# Fitting a nanobody to a DUF2200 protein

How do you grip a surface where greasy side chains lie right beside charged ones, and helices give way to loops? Covering hydrocarbon usually pays, but every polar group that loses its water needs a new partner. That is the problem posed by our target, a DUF2200 domain-containing protein. All structures and binding effects here are model predictions, not experimental findings.

Here is the target: MARPHIFKTSFASIYPHYIAKAEKKGRSQSEVDQIIQWLTGYTEEALQSVIDAEIDFETFFSEAPSLNPNRELIQGVVCGVRVETVDDPTMKEIRYLDKLIDELAKGKAMSQILRSSS

And here is our starting nanobody: EVQLVESGGGLVQPGGSLRLSCAASGRSVDDLAMAWYRQAPGKGRELVAGITGIVITYYADSVKGRFTISRDNAKNTLYLQMNSLRPEDTAVYYCAAAEVIEDESLGLRESAFDYWGQGTLVTVSS

A model of the two together, with the target as the first chain:
Amino acid sequence: MARPHIFKTSFASIYPHYIAKAEKKGRSQSEVDQIIQWLTGYTEEALQSVIDAEIDFETFFSEAPSLNPNRELIQGVVCGVRVETVDDPTMKEIRYLDKLIDELAKGKAMSQILRSSS
Amino acid sequence: EVQLVESGGGLVQPGGSLRLSCAASGRSVDDLAMAWYRQAPGKGRELVAGITGIVITYYADSVKGRFTISRDNAKNTLYLQMNSLRPEDTAVYYCAAAEVIEDESLGLRESAFDYWGQGTLVTVSS
């Protein structure tokens, strides 16, 4: 049975795909970066270092400075997968990111994408 | 209801390339978990490649590095680019889709897919 390749794929090789999906719908690289930084706590500079060092996706999440606790408010389906039911902890973080980028591409406002607890 | 129609199969020499297409209707390919399966004569159906996220893809070990799964949202079509084809790649190739599946980090299960195309035959032979 095939296993997902994403864990050992460099974040740098995937990052342009997120940008491309957003830009096709009139959204910006800055908005994608804000989503990533909100989710993971990486600063702009730290994110660039991850890209330059070709850190793999598994390490990217395992070494994230501060995973946002509000990411647990993320719910719904992205590409056939219901995010809240994902069991593997690393895959779940990847699915959170996928869900937020999908919302961006579908026109959702940043204030709705970047979950806040009330 | 989701409908899937495969095309692009044919006869090709070893080392050659083919691109299979799976035209979807009823739902956007962006909103589906999708996969390619194949069935060689006398064998069961096996996963070839799957896509369940913006960038989350799955490949059988036997095709890794040679085959690429992708989607074109504007055409609502799933693709399988097959390079460096070998005689053992000879099979009927099926497109499969599901509206919702459980995520399985060890791979995609055939039973997760509710919608199937009719298949397209790929023959790799000199």

Numbering runs sequentially along each chain, without an antibody scheme. Each variant is made from, and compared with, the best so far, which we call the working design.

## CDR1 and CDR2 beside the helices

With Gly53Ile/Leu106Asn, predicted association with the target deteriorates sharply. Binder Gly53 originally grazes target Cys79, Arg95 and Asp98, while binder Leu106 brushes target Met1. The variant cannot be placed reliably, so crowding at position 53 is only a guess.

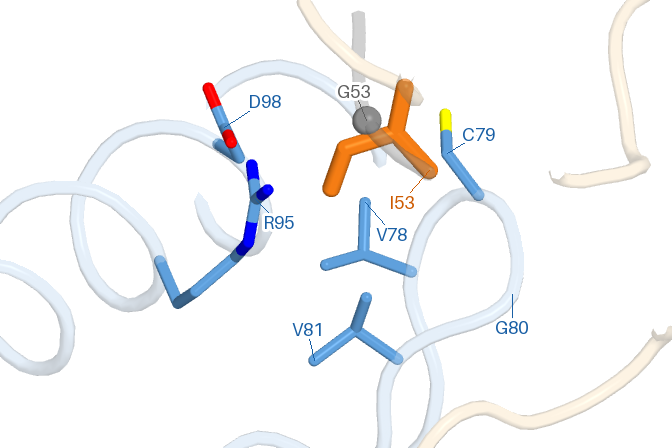
Gly53Ile, with the old residue gray, the new one orange, and target residues including Cys79, Arg95 and Asp98 blue. These views use one predicted model apiece and draw its polar contacts as dashes; some don't hold up in repeat predictions, and the text doesn't count them.

Introduced into the binder, Asp30Tyr/Ile54Tyr gives a lower predicted affinity. Binder Ile54 nestles among target Tyr18, Lys21, Asp98 and Ile101, with a backbone hydrogen bond to Asp98. Tyrosine trades that bond for one to target Asp102, perhaps a poor exchange. Binder position 30 makes only glancing contact either way.

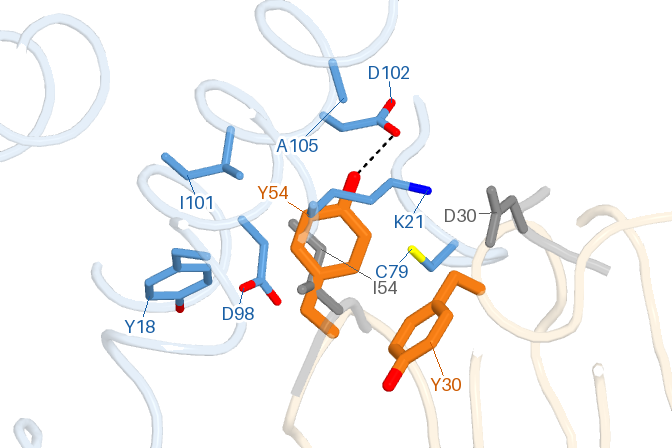
Asp30Tyr/Ile54Tyr with target Tyr18, Lys21, Asp98 and Asp102.

With Ala33Met/Ile54Phe applied, binding is expected to fall steeply. Methionine loses alanine's backbone hydrogen bond with target Cys79, and phenylalanine leaves target Asp98 and Ile101 for His17. New CDR3 contacts with target Val81 and Arg82 apparently cannot compensate.

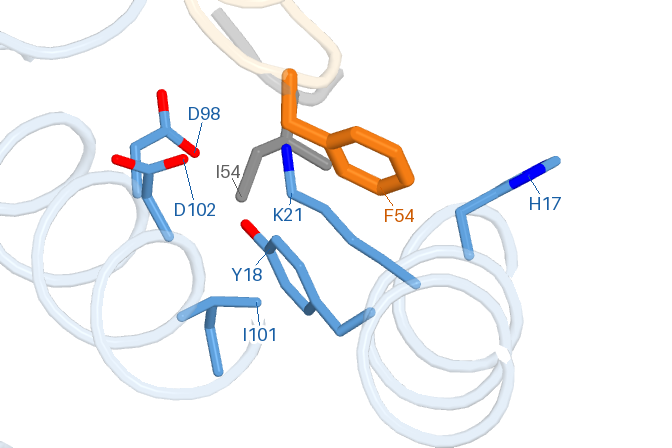
Ile54Phe with target His17, Tyr18, Lys21 and Asp98.

The computed effect of Leu32Ser/Thr52Tyr on binding is strongly negative. Binder Thr52 holds target Arg95 through backbone and side-chain hydrogen bonds. Tyrosine keeps the backbone bond and leans on target Val81, while binder Asp30 ends up near the like-charged target Asp102. The ring may be too bulky, or serine may support CDR1 poorly.

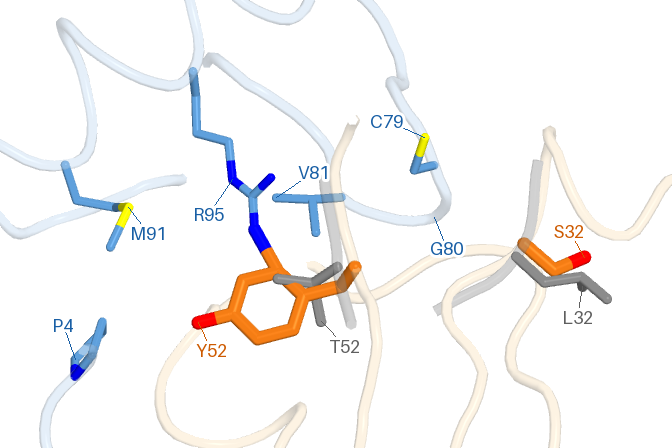
Leu32Ser/Thr52Tyr with target Cys79, Gly80, Val81 and Arg95.

## Around target Val81 and Arg95

Basically, Glu99Arg/Glu104Leu pushes predicted binding upward. Binder Glu104 has no steady partner, whereas leucine meets target Val81, a natural pairing of hydrocarbons. Binder position 99 only skims target Val77 and Gly80 before and after, though its charge reversal could matter too. We carry both edits forward.

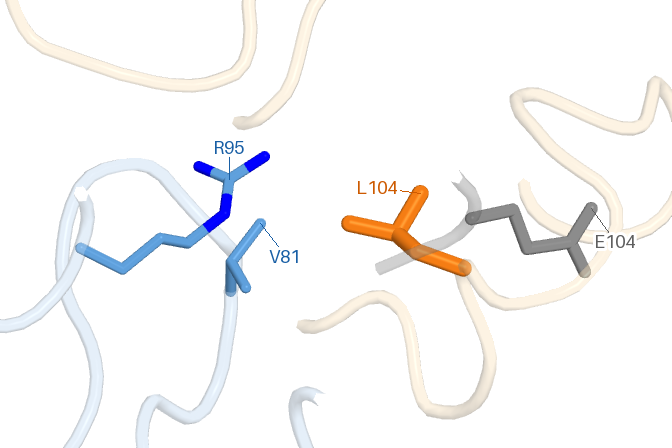
Glu104Leu with target Val81 and Arg95.

Take Ile56Tyr/Leu104Asp, and modelled binding is diminished. Binder Ile56 lies against target Met91, Ile94 and Arg95. Tyrosine keeps these neighbours and hydrogen-bonds to target Asp98, while aspartate adds a salt bridge to target Arg95. But binder Ile54 loses its backbone bond to that same Asp98, and the new polar contacts may not repay the cost of shedding water.

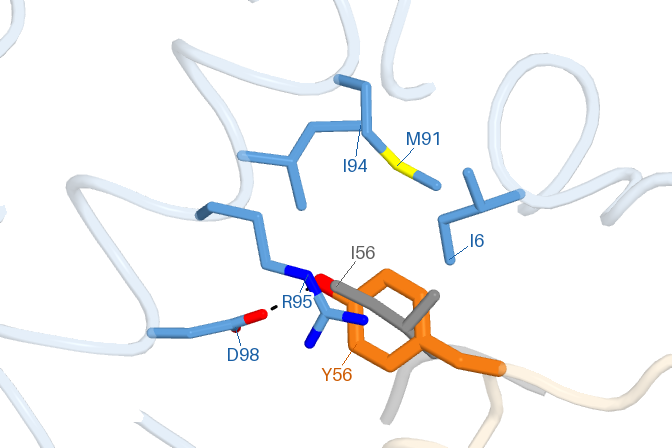
Ile56Tyr with target Ile6, Met91, Ile94, Arg95 and Asp98.

With Ile54Gln/Arg99Tyr, association is predicted to deteriorate badly. Glutamine puts a polar amide where isoleucine rests against target Tyr18 and Ile101, and tyrosine replaces a marginally engaged arginine. Lost hydrophobic contact is plausible, but we have no trustworthy pose to check.

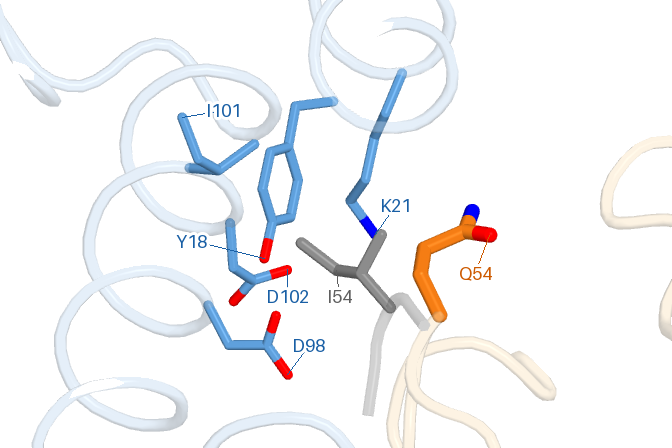
Ile54Gln, laid onto the earlier design's pose, with target Tyr18, Lys21 and Ile101.

Introduced into the working design, Thr52Val/Leu104Glu severely compromises computed affinity. Valine touches target Val81 but lacks threonine's hydroxyl for bonding to target Arg95. Glutamate swaps leucine's Val81 contact for a salt bridge to that arginine. Binder Ala33 also loses its backbone bond with target Cys79, suggesting a poorer fit along this loop.

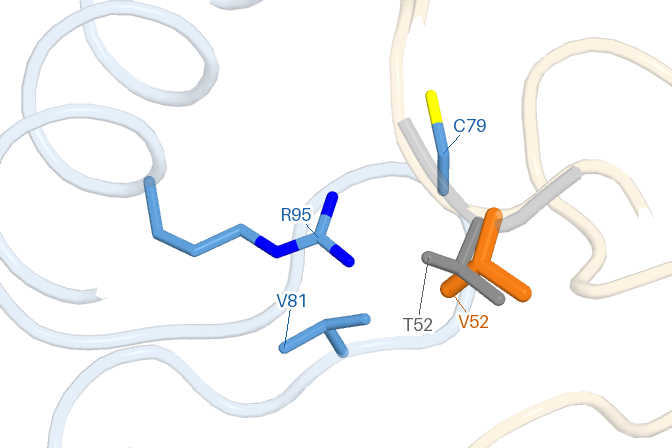
Thr52Val with target Cys79, Val81 and Arg95.

With Thr52Ala/Ile101Phe applied, predicted binding is enhanced. Alanine keeps just the backbone bond to target Arg95, so the hydroxyl appears dispensable. Phenylalanine extends isoleucine's backbone pairing with target Gly80 to Arg82 and covers target Val81, which binder Leu104 releases. Binder Leu47, Ile54 and Ile56 gain contacts with target Ala2, Asp102 and Ile6, respectively. Perhaps the small residue lets the binder settle closer, but neither edit is tested alone. Both join the working design.

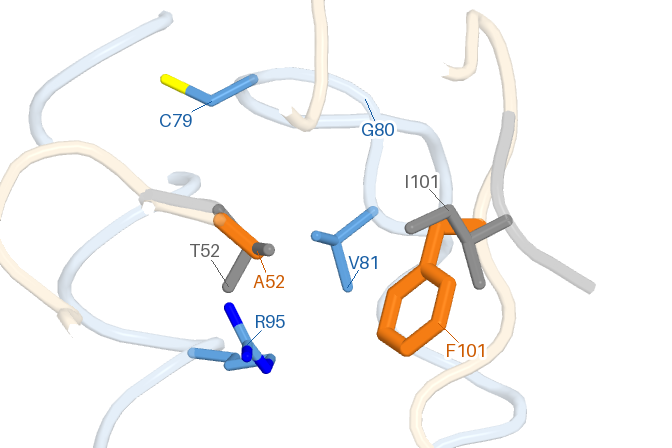
Thr52Ala/Ile101Phe with target Cys79, Gly80, Val81 and Arg95.

The modelled effect of Leu32Glu/Asp103Lys is heavily negative. In the working design, binder Asp103 touches target Val86 and forms a salt bridge with target Arg95, which lysine would presumably repel. Glutamate adds charge near target Cys79 and Gly80. No dependable pose emerges, so the cause stays open.

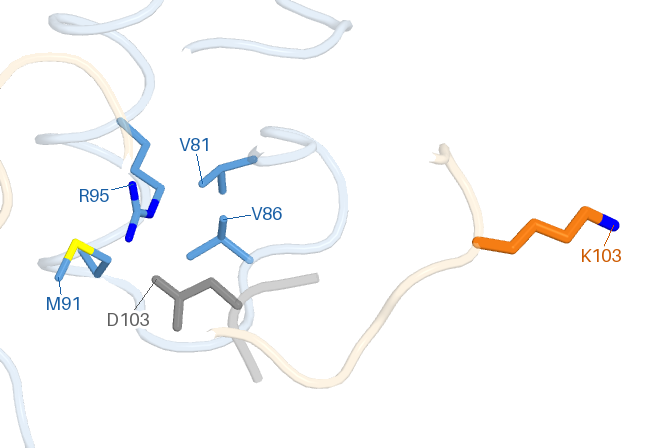
Asp103Lys, laid onto the earlier design's pose, with target Val86 and Arg95.

## CDR2 and the target's N-terminal region

Gly53His/Tyr59Ser pushes predicted binding far downward. Histidine reaches target Tyr18 and hydrogen-bonds to target Asp98, while serine gives up tyrosine's contact with target His5. The pose shifts, breaking binder Asp30's salt bridge to target Lys21 and binder Ile54's backbone bond to target Asp98. Position 53 may simply lack room for a large side chain.

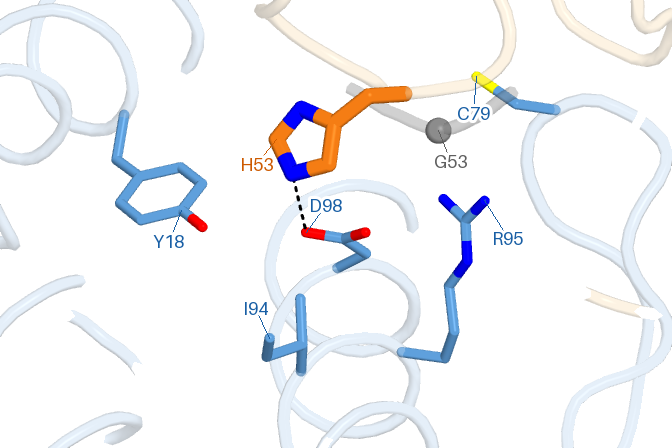
Gly53His with target Tyr18, Arg95 and Asp98.

Take Val55Met/Tyr58Gln, and expected binding is greatly diminished. Methionine keeps valine's contact with target Ile14 but exchanges target Tyr18 for His17. Binder Tyr58 spans target Ala2, Arg3 and Pro4 and hydrogen-bonds to target Arg95; glutamine holds none of them. Binder Thr57 also loses its backbone pairing with target His5, so this whole edge seems to loosen.

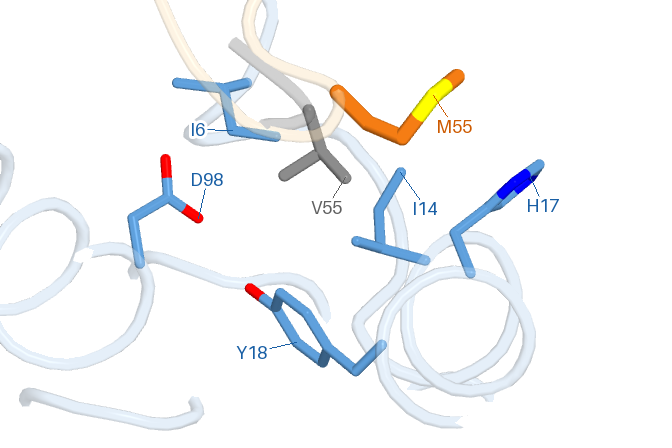
Val55Met with target Ile14, His17 and Tyr18.

With Ile54Arg/Thr57Val, modelled association deteriorates drastically. Arginine brings a long, charged chain to isoleucine's seat beside target Tyr18 and Lys21, and valine replaces the backbone partner of target His5. Poor fit or repulsion from the lysine could contribute, but the variant's placement is too uncertain to tell.

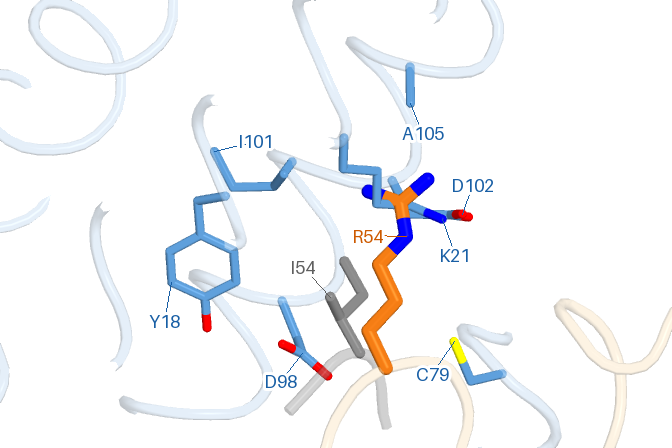
Ile54Arg, laid onto the earlier design's pose, with target Tyr18, Lys21 and Asp98.

## CDR3 near target Asp87 and Asp88

Introduced into the binder, Leu104Asp/Arg109Lys gives a much weaker predicted affinity. Binder Leu104 now rests against target Asp87, so aspartate brings like charges together. Repulsion may explain why binder Ser105 loses its backbone bond to that residue, and binder Asp103 its salt bridge to target Arg95. The lysine edit forfeits only a faint contact with target Met1.

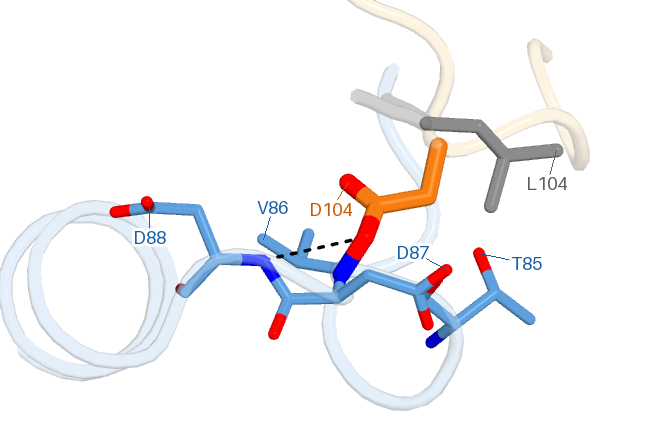
Leu104Asp with target Thr85, Val86, Asp87 and Asp88.

With Tyr59Gln/Leu106Phe applied, computed binding is sharply reduced. Binder Leu106 fits among target Arg3, Pro4, Phe7, Asp88 and Met91, but phenylalanine retains only Asp88, perhaps because its ring is too large. Glutamine loses tyrosine's contact with target His5, and binder Thr57's backbone bond there goes too.

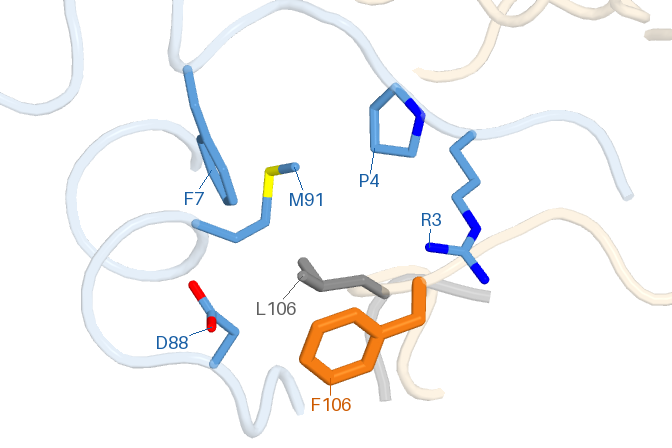
Leu106Phe with target Arg3, Pro4, Phe7, Asp88 and Met91.

The predicted effect of Tyr59Lys/Leu106Phe is strongly negative. Neither new side chain finds a steady partner. As in the previous variant, binder Thr57 parts from target His5, and binder Phe101 from target Val81. Both variants also remove binder Tyr59, so we cannot blame Leu106Phe alone.

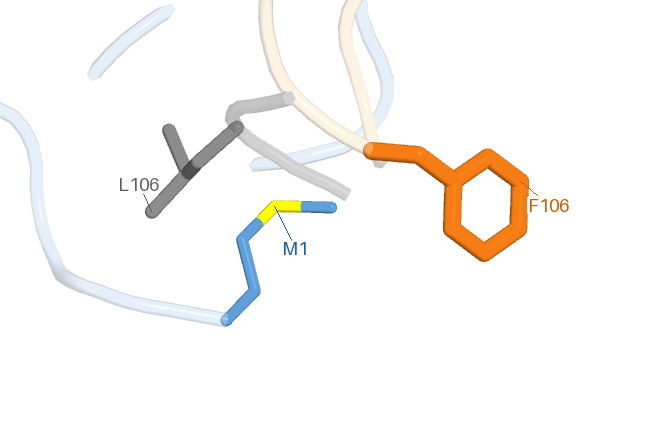
Leu106Phe, with the old binder laid onto the new pose, and target Met1.

## The whole interface

The best design overall carries Thr52Ala/Glu99Arg/Ile101Phe/Glu104Leu. It is predicted to bind far better than the start, with a confidently modelled interface.

Here is its sequence: EVQLVESGGGLVQPGGSLRLSCAASGRSVDDLAMAWYRQAPGKGRELVAGIAGIVITYYADSVKGRFTISRDNAKNTLYLQMNSLRPEDTAVYYCAAARVFEDLSLGLRESAFDYWGQGTLVTVSS

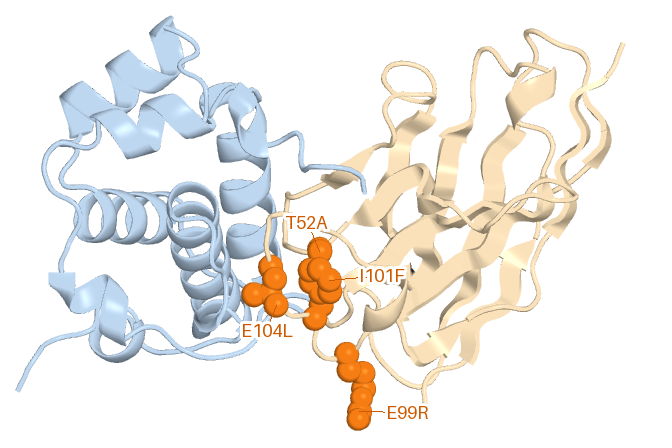
The final complex, with the target pale blue, the binder pale orange and side chains that differ from the start as orange spheres.

So what does this target want? Since edits come in pairs, preferences at single positions are inferences. In the binder's CDR2, the predictions favor small residues at 52 and 53, branched hydrocarbons at 54 through 56 against the helices, and tyrosines at 58 and 59 along the target's N-terminus. In CDR3, they favor phenylalanine at 101 over target Val81, aspartate at 103 facing target Arg95, and leucines at 104 and 106. Binder Arg99 comes along without a clear contact role.

They also favor keeping the backbone hydrogen bonds made by binder Ala33, Ile54, Thr57 and Phe101. They disfavor bulk at binder positions 52 and 53, aromatic or polar replacements at 54, acids at 104 and probably a ring at 106. In these models, a new salt bridge or side-chain hydrogen bond does not rescue a design that gives up those backbone links.